# Side-chain changes in a minibinder against a DUF1036 protein

The surface covered by the binder comprises an exposed strand of the target, the neighbouring sheet face and the loops around them. The target is a DUF1036 domain-containing protein from Hyphomicrobiaceae, and the binder has 77 residues.

Target sequence: MIILAATLPATVARADLKLCNSTSSRVGVAVGYQDATGWATEGWWNIASQTCEILLKGAVPSRYIYVHAIDYDRGGEWVGSNFMCTLDKSFVTRGVQDCQKRGYKRSGFFEVDTGEAKEWTIRLTDPEDGGKKAK

Starting binder: MKILELQKLKGEGFVEELLDLQPLSAEEIKEIIKEYVPDFKIKDKKNYYLYRSKDRGMSFQVDKEGNIKKVAYFEAN

This is the structural model for those sequences.
């Protein structure tokens, strides 16, 4: 039985994090953050085309949240310059160093500055998506 | 550089307008974002761009031909 971040007493949740998949693809989402014990990275929320999910309900423990997403159907990823350790299956990792030596993939995450304690929505889109287009 | 009327565009409307203007060069994108978010900062120089203000932001990629792709928009509700 591994700890659940939601059961840890250090949950000083500031915001809900909602993510909407505005593509025609299935998308996998991983989230990274720092808490009192250091870096944590979790994946995967599998989000269907044109749907939303709450990733961290009342559980965002820090100002900065990091996101990585994979387009399972058309390929490619939503990325950034903040590298964290991931797996191609469900995971929770601690720390961001030596990912490959520890048996993980080193994946780039984009940063979201939540600032004030508020609800935040992330919307994933892809202009190269030949499917549904908002207009 | 007045591609957009920034005061009229909120959240997803800005993203939709930006996407309708593709393809854009990296410089054109920077100018649009600079006008929209005066304190814009580029955090990734590998064709990944991030800008943010206190209640919104956007991350995206630009390919060699100037096409924007893999766009994430985020905002406080």
């Amino acid at each position: 039985m591994i700890i659940l971040a939601a059961t840890l007493p250090a949950t000083v949740a500031r915001a809900d994090l909602k993510l909407c998949n505005s593509t025609s693809s299935r998308v996998g989402v991983a989230v990274g953050y720092q808490d009192a014990t250091g870096w944590a990275t979790e994946g995967w929320w599998n989000i269907a085309s044109q749907t939303c999910e709450i990733l961290l309900k009342g559980a965002v423990p820090s100002r900065y949240i990091y996101v990585h997403a994979i387009d399972y159907d058309r390929g490619g990823e939503w990325v950034g310059s903040n590298f964290m350790c991931t797996l191609d299956k469900s995971f929770v990792t601690r720390g961001v160093q030596d990912c490959q030596k520890r048996g993980y993939k080193r994946s780039g995450f984009f940063e979201v500055d939540t600032g004030e304690a508020k609800e935040w929505t992330i919307r994933l889109t892809d202009p190269e998506d030949g499917g549904k287009k908002a207009k | 550089m007045k591609i957009l009327e920034l005061q009229k565009l909120k959240g997803e409307g800005f993203v939709e307008e930006l996407l309708d203007l593709q393809p854009l060069s990296a410089e054109e994108i920077k100018e649009i974002i600079k006008e929209y978010v005066p304190d814009f900062k580029i955090k990734d120089k590998k064709n990944y761009y991030l800008y943010r203000s206190k209640d919104r932001g956007m991350s995206f990629q630009v390919d060699k031909e100037g096409n924007i792709k893999k766009v994430a928009y985020f905002e406080a509700n």

All structures are predictions, and the outcomes are computed from them rather than measured.

In the starting model, binder strand 5 pairs with the target's backbone between Glu119 and Thr125. Each mutant is built on and compared with the reference, the best design up to that point. All changes are in the binder.

## Helix 2 and strand 2

Glu12Asp + Asp20Gln ranks about level with the starting design, which remains the reference. Neither helix 2 position has a persistent target contact beforehand. Afterwards, Asp12 only grazes target Arg123 and Gln20 still has no stable partner, so these side chains seem to contribute little.

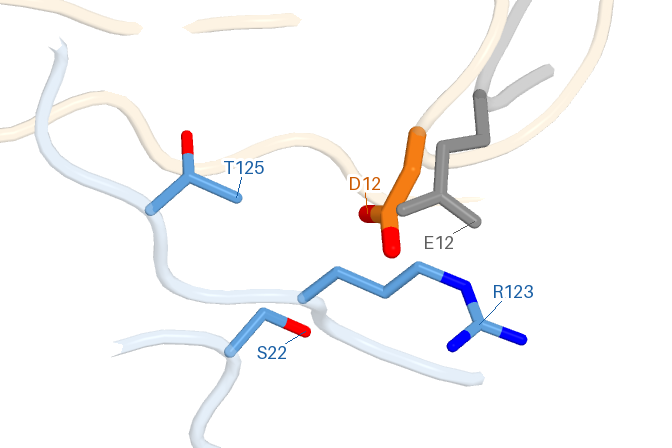
Glu12Asp near target Ser22, Arg123 and Thr125, with the old side chain gray, the new one orange and target residues blue, as in all close-ups. Only one of the repeated predictions is pictured each time, with dashes for its possible hydrogen bonds; the text counts only contacts that most of the models share.

Leu50Ile ranks higher and becomes the reference. On strand 2, leucine brushes target Glu111, while isoleucine brushes both Phe110 and Glu111. Such light contacts hardly explain the gain, although a β-branched residue generally suits a strand and may steady this one.

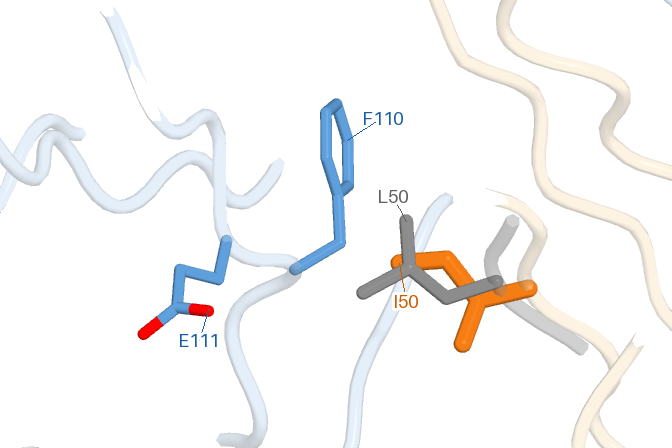
Leu50Ile with target Phe110 and Glu111.

Tyr48Glu + Ala76Phe is predicted to be damaging and is dropped. On strand 2, Tyr48 lies against target Val79 and Gly80; glutamate keeps Gly80 and hydrogen-bonds to Ser81 but gives up Val79. On strand 5, Phe76 retains alanine's contact with target Trp120 and adds Ala117. Elsewhere, binder Phe74 leaves target Phe110, and binder Lys43 replaces Arg52 in the salt bridge to target Glu111. Lost hydrophobic packing may outweigh the new contacts, but the two changes cannot be separated.

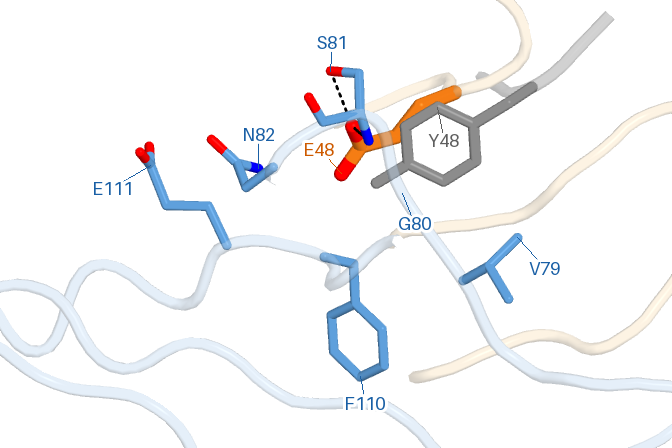
Tyr48Glu with target Val79, Gly80, Ser81, Asn82, Phe110 and Glu111.

Leu19Ala ranks lower and is not kept. Leu19 extends from helix 2 to target Pro127 and Lys132, whereas alanine makes no lasting contact, and the binder shifts on the target. The longer nonpolar side chain probably helps to position the helix against this target loop.

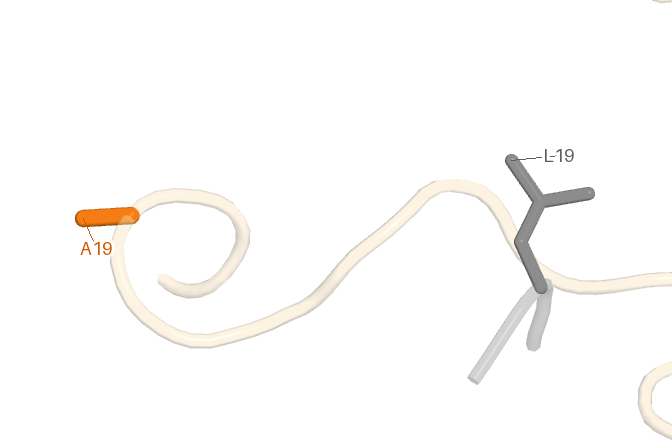
Leu19Ala, with the old binder superimposed on the new pose and no target residue near enough to be drawn.

## The acidic patches

Lys69Arg is predicted to destabilize the complex, so the reference stands. Both side chains rest on target Glu128 from strand 4. Arginine adds a salt bridge to target Asp126 but also approaches the like charge of target Arg74, which may offset the attraction in this setting.

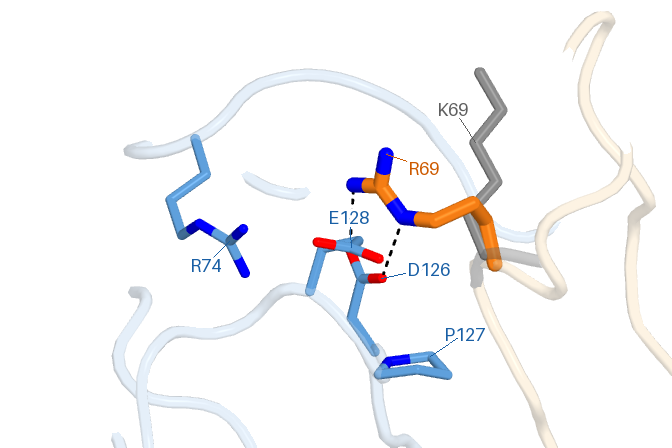
Lys69Arg with target Arg74, Asp126, Pro127 and Glu128.

Lys70Asn + Glu75Asp also ranks worse and is discarded. From the loop before strand 5, Lys70 forms salt bridges with target Asp71 and Asp126 and a hydrogen bond to the Gly75 backbone. Asparagine still lies along target Gly76, Glu77 and Trp78, but loses all three of those interactions. Position 75 keeps its backbone pairing with target Thr121. Removal of the positive charge is the likelier cause, though it is not tested alone here.

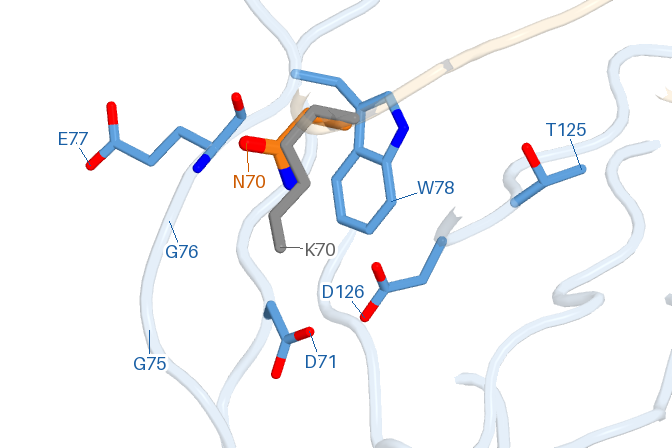
Lys70Asn with target Asp71, Gly75, Gly76, Glu77, Trp78, Thr125 and Asp126.

Arg52Tyr + Lys69Arg ranks far higher, and both changes enter the reference. On strand 2, Tyr52 replaces the salt bridge to target Glu111 with packing against that residue and a hydrogen bond to its backbone. Nearby, binder Lys54 gains a salt bridge to target Asp113, and binder Ile50 settles against target Val79. Arg69 only skims the target loop around Glu128, where lysine was in firm contact. Because Lys69Arg alone ranks lower, tyrosine is the probable source of the gain, perhaps because its ring seats this edge more closely than a flexible arginine does.

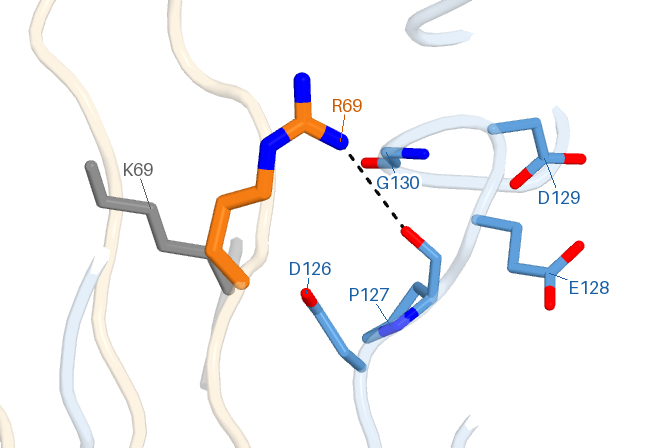
Lys69Arg with target Asp126, Pro127, Glu128, Asp129 and Gly130.

## The pairing strand and the periphery

Leu21Phe + Ala76Lys is predicted to be tolerated, with no gain to justify keeping it. Position 21 in helix 2 has no consistent target contact with either residue. Lys76 preserves the packing on target Trp120 and reaches Ala117, suggesting that this end of strand 5 has room for a long, flexible side chain.

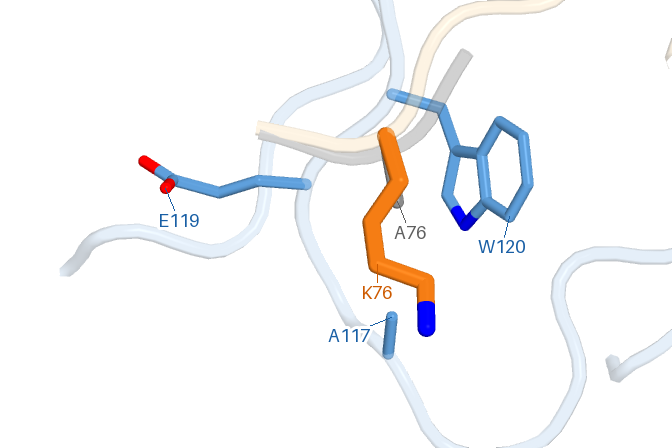
Ala76Lys with target Ala117, Glu119 and Trp120.

Tyr73Phe leaves the ranking essentially unchanged, and tyrosine stays. Either ring lies across target Arg123 and Thr125, and the backbone pairing between strand 5 and target Arg123 persists. The hydroxyl group therefore appears dispensable.

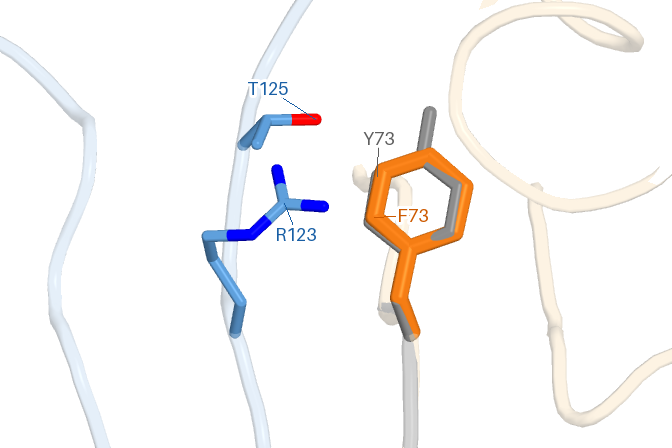
Tyr73Phe with target Arg123 and Thr125.

Pro23Val ranks much like the reference and is not adopted. Neither residue engages the target reliably from this loop. Elsewhere, binder Arg69 gains a salt bridge to target Asp126 and binder Phe74 reaches target Ile122, while binder Tyr73 loses target Thr125, with no evident net effect.

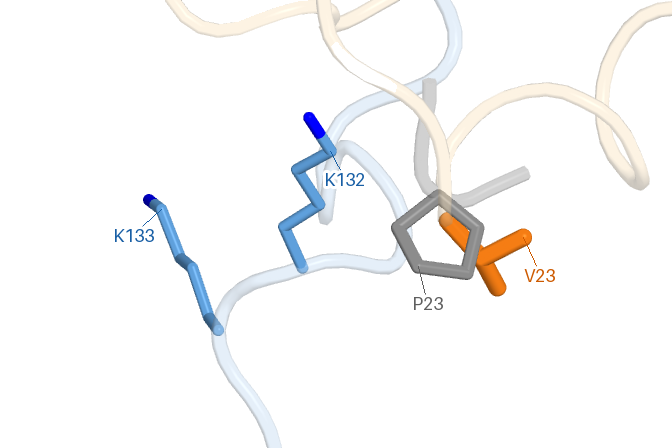
Pro23Val with target Lys132 and Lys133.

## Charged sites and flanking positions

Lys70Glu ranks lower, and lysine is retained. Glutamate still packs along target Gly76, Glu77 and Trp78, but the salt bridges to target Asp71 and Asp126 and the hydrogen bond to Gly75 disappear. Its negative charge now sits close to Asp126. As a single change, it supports the inference that this acidic site favors a positive side chain.

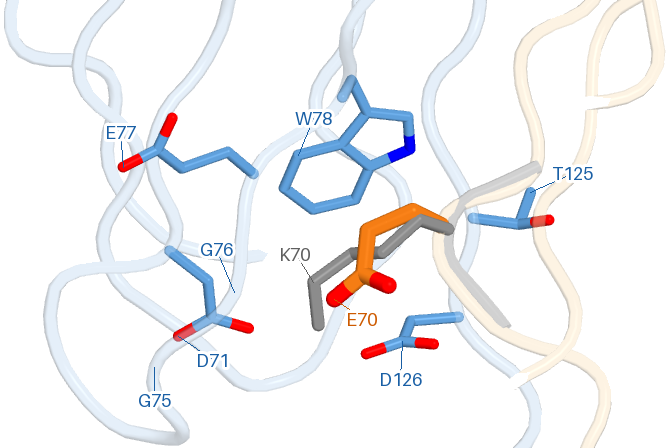
Lys70Glu with target Asp71, Gly75, Gly76, Glu77, Trp78, Thr125 and Asp126.

Lys43Val is predicted to be neutral and is not carried forward. Both residues make only glancing contact with target Ser81 from strand 1, so the charge here seems unimportant in this reference.

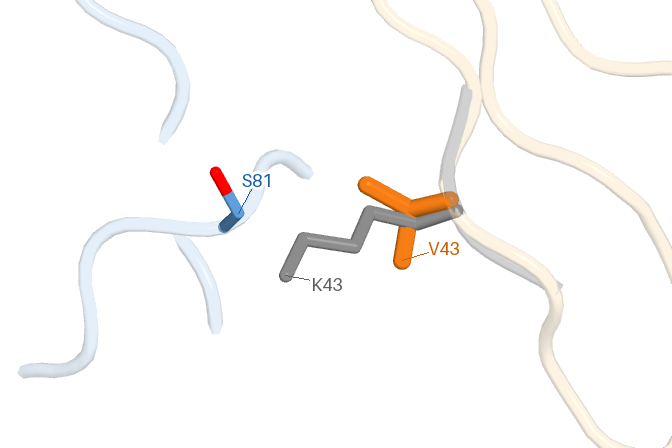
Lys43Val with target Ser81.

Gln22Gly + Tyr52Arg ranks far worse and is set aside. Loop position 22 has no regular target contact before or after. Arg52 restores the salt bridge to target Glu111 at the expense of tyrosine's packing and backbone hydrogen bond. The contacts of binder Ile50 with target Val79 and binder Lys54 with target Asp113 vanish too. This mirrors the earlier gain and again points to Tyr52, although added flexibility from glycine cannot be excluded.

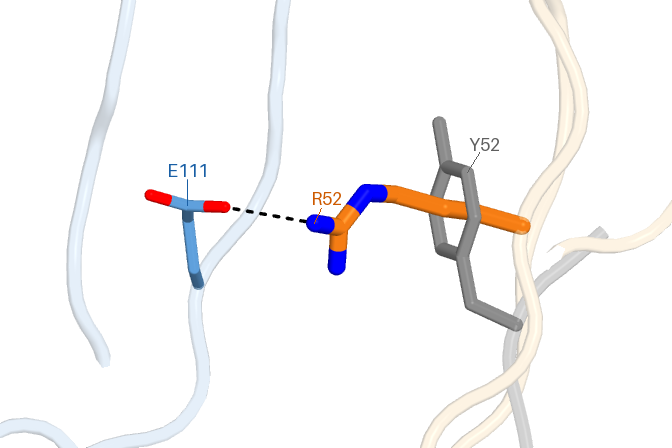
Tyr52Arg with target Glu111, the old binder superimposed on the new pose.

Leu19Glu + Lys70Tyr is predicted to destabilize the complex strongly, and the reference is unchanged. Leu19 only grazes target Lys132 in this reference, and glutamate makes similarly faint contacts with target Pro127 and Lys135. Tyr70 covers much of the surface that lysine does, but forms neither salt bridge and loses the hydrogen bond to target Gly75. Bulk apparently cannot stand in for charge, though both positions have proved sensitive and either change may contribute.

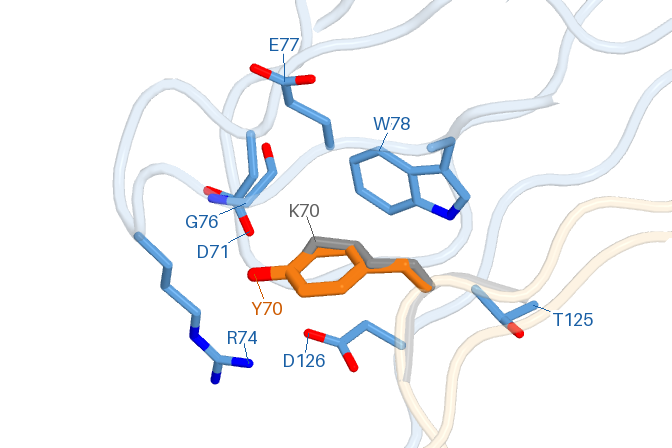
Lys70Tyr with target Asp71, Arg74, Gly76, Glu77, Trp78, Thr125 and Asp126.

## The sheet face and its rim

With Ala72Leu the design ranks lower, so alanine stays. Ala72 on strand 5 rests against target Phe110, and leucine additionally reaches target Ile122 and Leu124. Binder Ser59 also gains contact with target Phe110, but binder Phe74 loses it, and binder Tyr52 no longer packs against target Glu111. The larger side chain probably crowds the interface and displaces its aromatic neighbours.

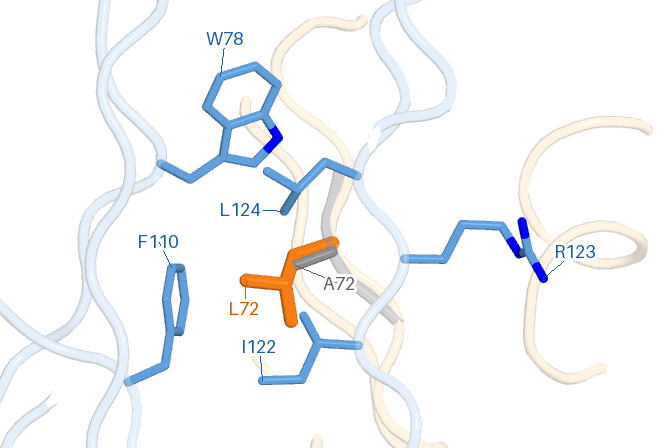
Ala72Leu with target Trp78, Phe110, Ile122, Arg123 and Leu124.

Lys43His makes no appreciable difference to the ranking and is not retained. Histidine sits more firmly against target Ser81 than lysine does. Together with the valine result, this suggests a permissive position at the rim.

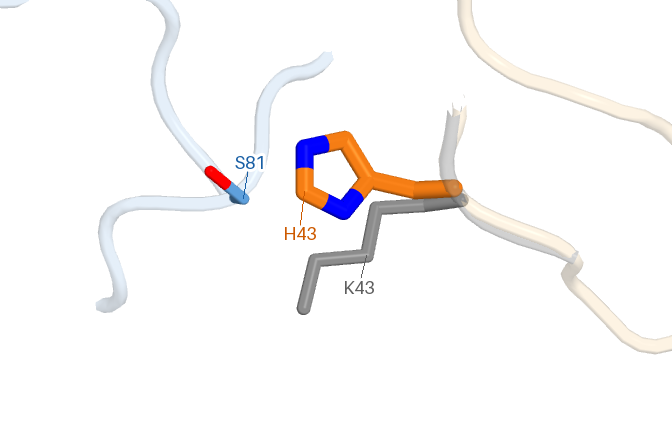
Lys43His with target Ser81.

## What the target favors

The best design carries Leu50Ile + Arg52Tyr + Lys69Arg. It ranks far higher than the starting binder, and its interface is predicted with confidence.

Final binder: MKILELQKLKGEGFVEELLDLQPLSAEEIKEIIKEYVPDFKIKDKKNYYIYYSKDRGMSFQVDKEGNIRKVAYFEAN

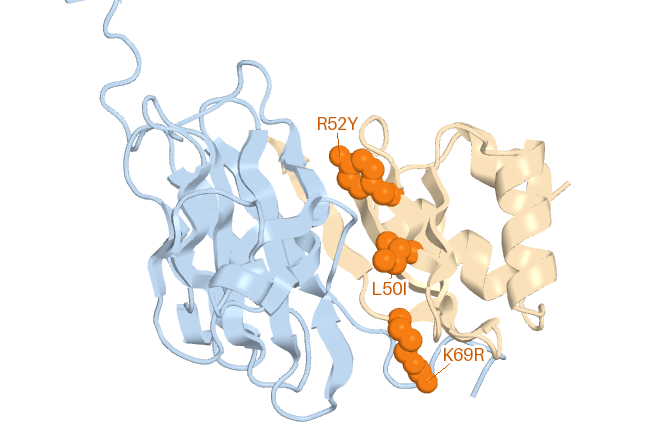
The final complex, with the target pale blue, the binder pale orange and the side chains that differ from the start as orange spheres.

The predictions favor a binder that pairs a strand with the target's backbone from Glu119 to Thr125 and covers the adjacent hydrophobic face. On that strand, a small residue at position 72 sits against target Phe110, leaving Phe74 to span target Phe110, Val112 and Trp120. Either tyrosine or phenylalanine serves at position 73, and position 76 accepts alanine or lysine.

The two acidic regions appear to need different chemistry. Target Asp71 and Asp126 favor lysine at binder position 70, where every mutant with a replacement ranks lower. Beside target Glu111, the evidence favors tyrosine over arginine at position 52, supported by Ile50 against target Val79 and Lys54 paired with target Asp113. Leucine is preferred to alanine at position 19, whereas Arg69 is carried along without evidence of a benefit of its own.

The predictions argue against removing or reversing the charge at position 70, enlarging position 72 to leucine, shortening Leu19, or combining Glu48 with Phe76. The changes tried at positions 12, 20, 21, 23 and 43 matter little, even though binder Glu12 and Asp20 form salt bridges with target Arg123 and Lys132 in the final model. An added contact does not by itself improve predicted binding, particularly when it comes at the cost of existing packing.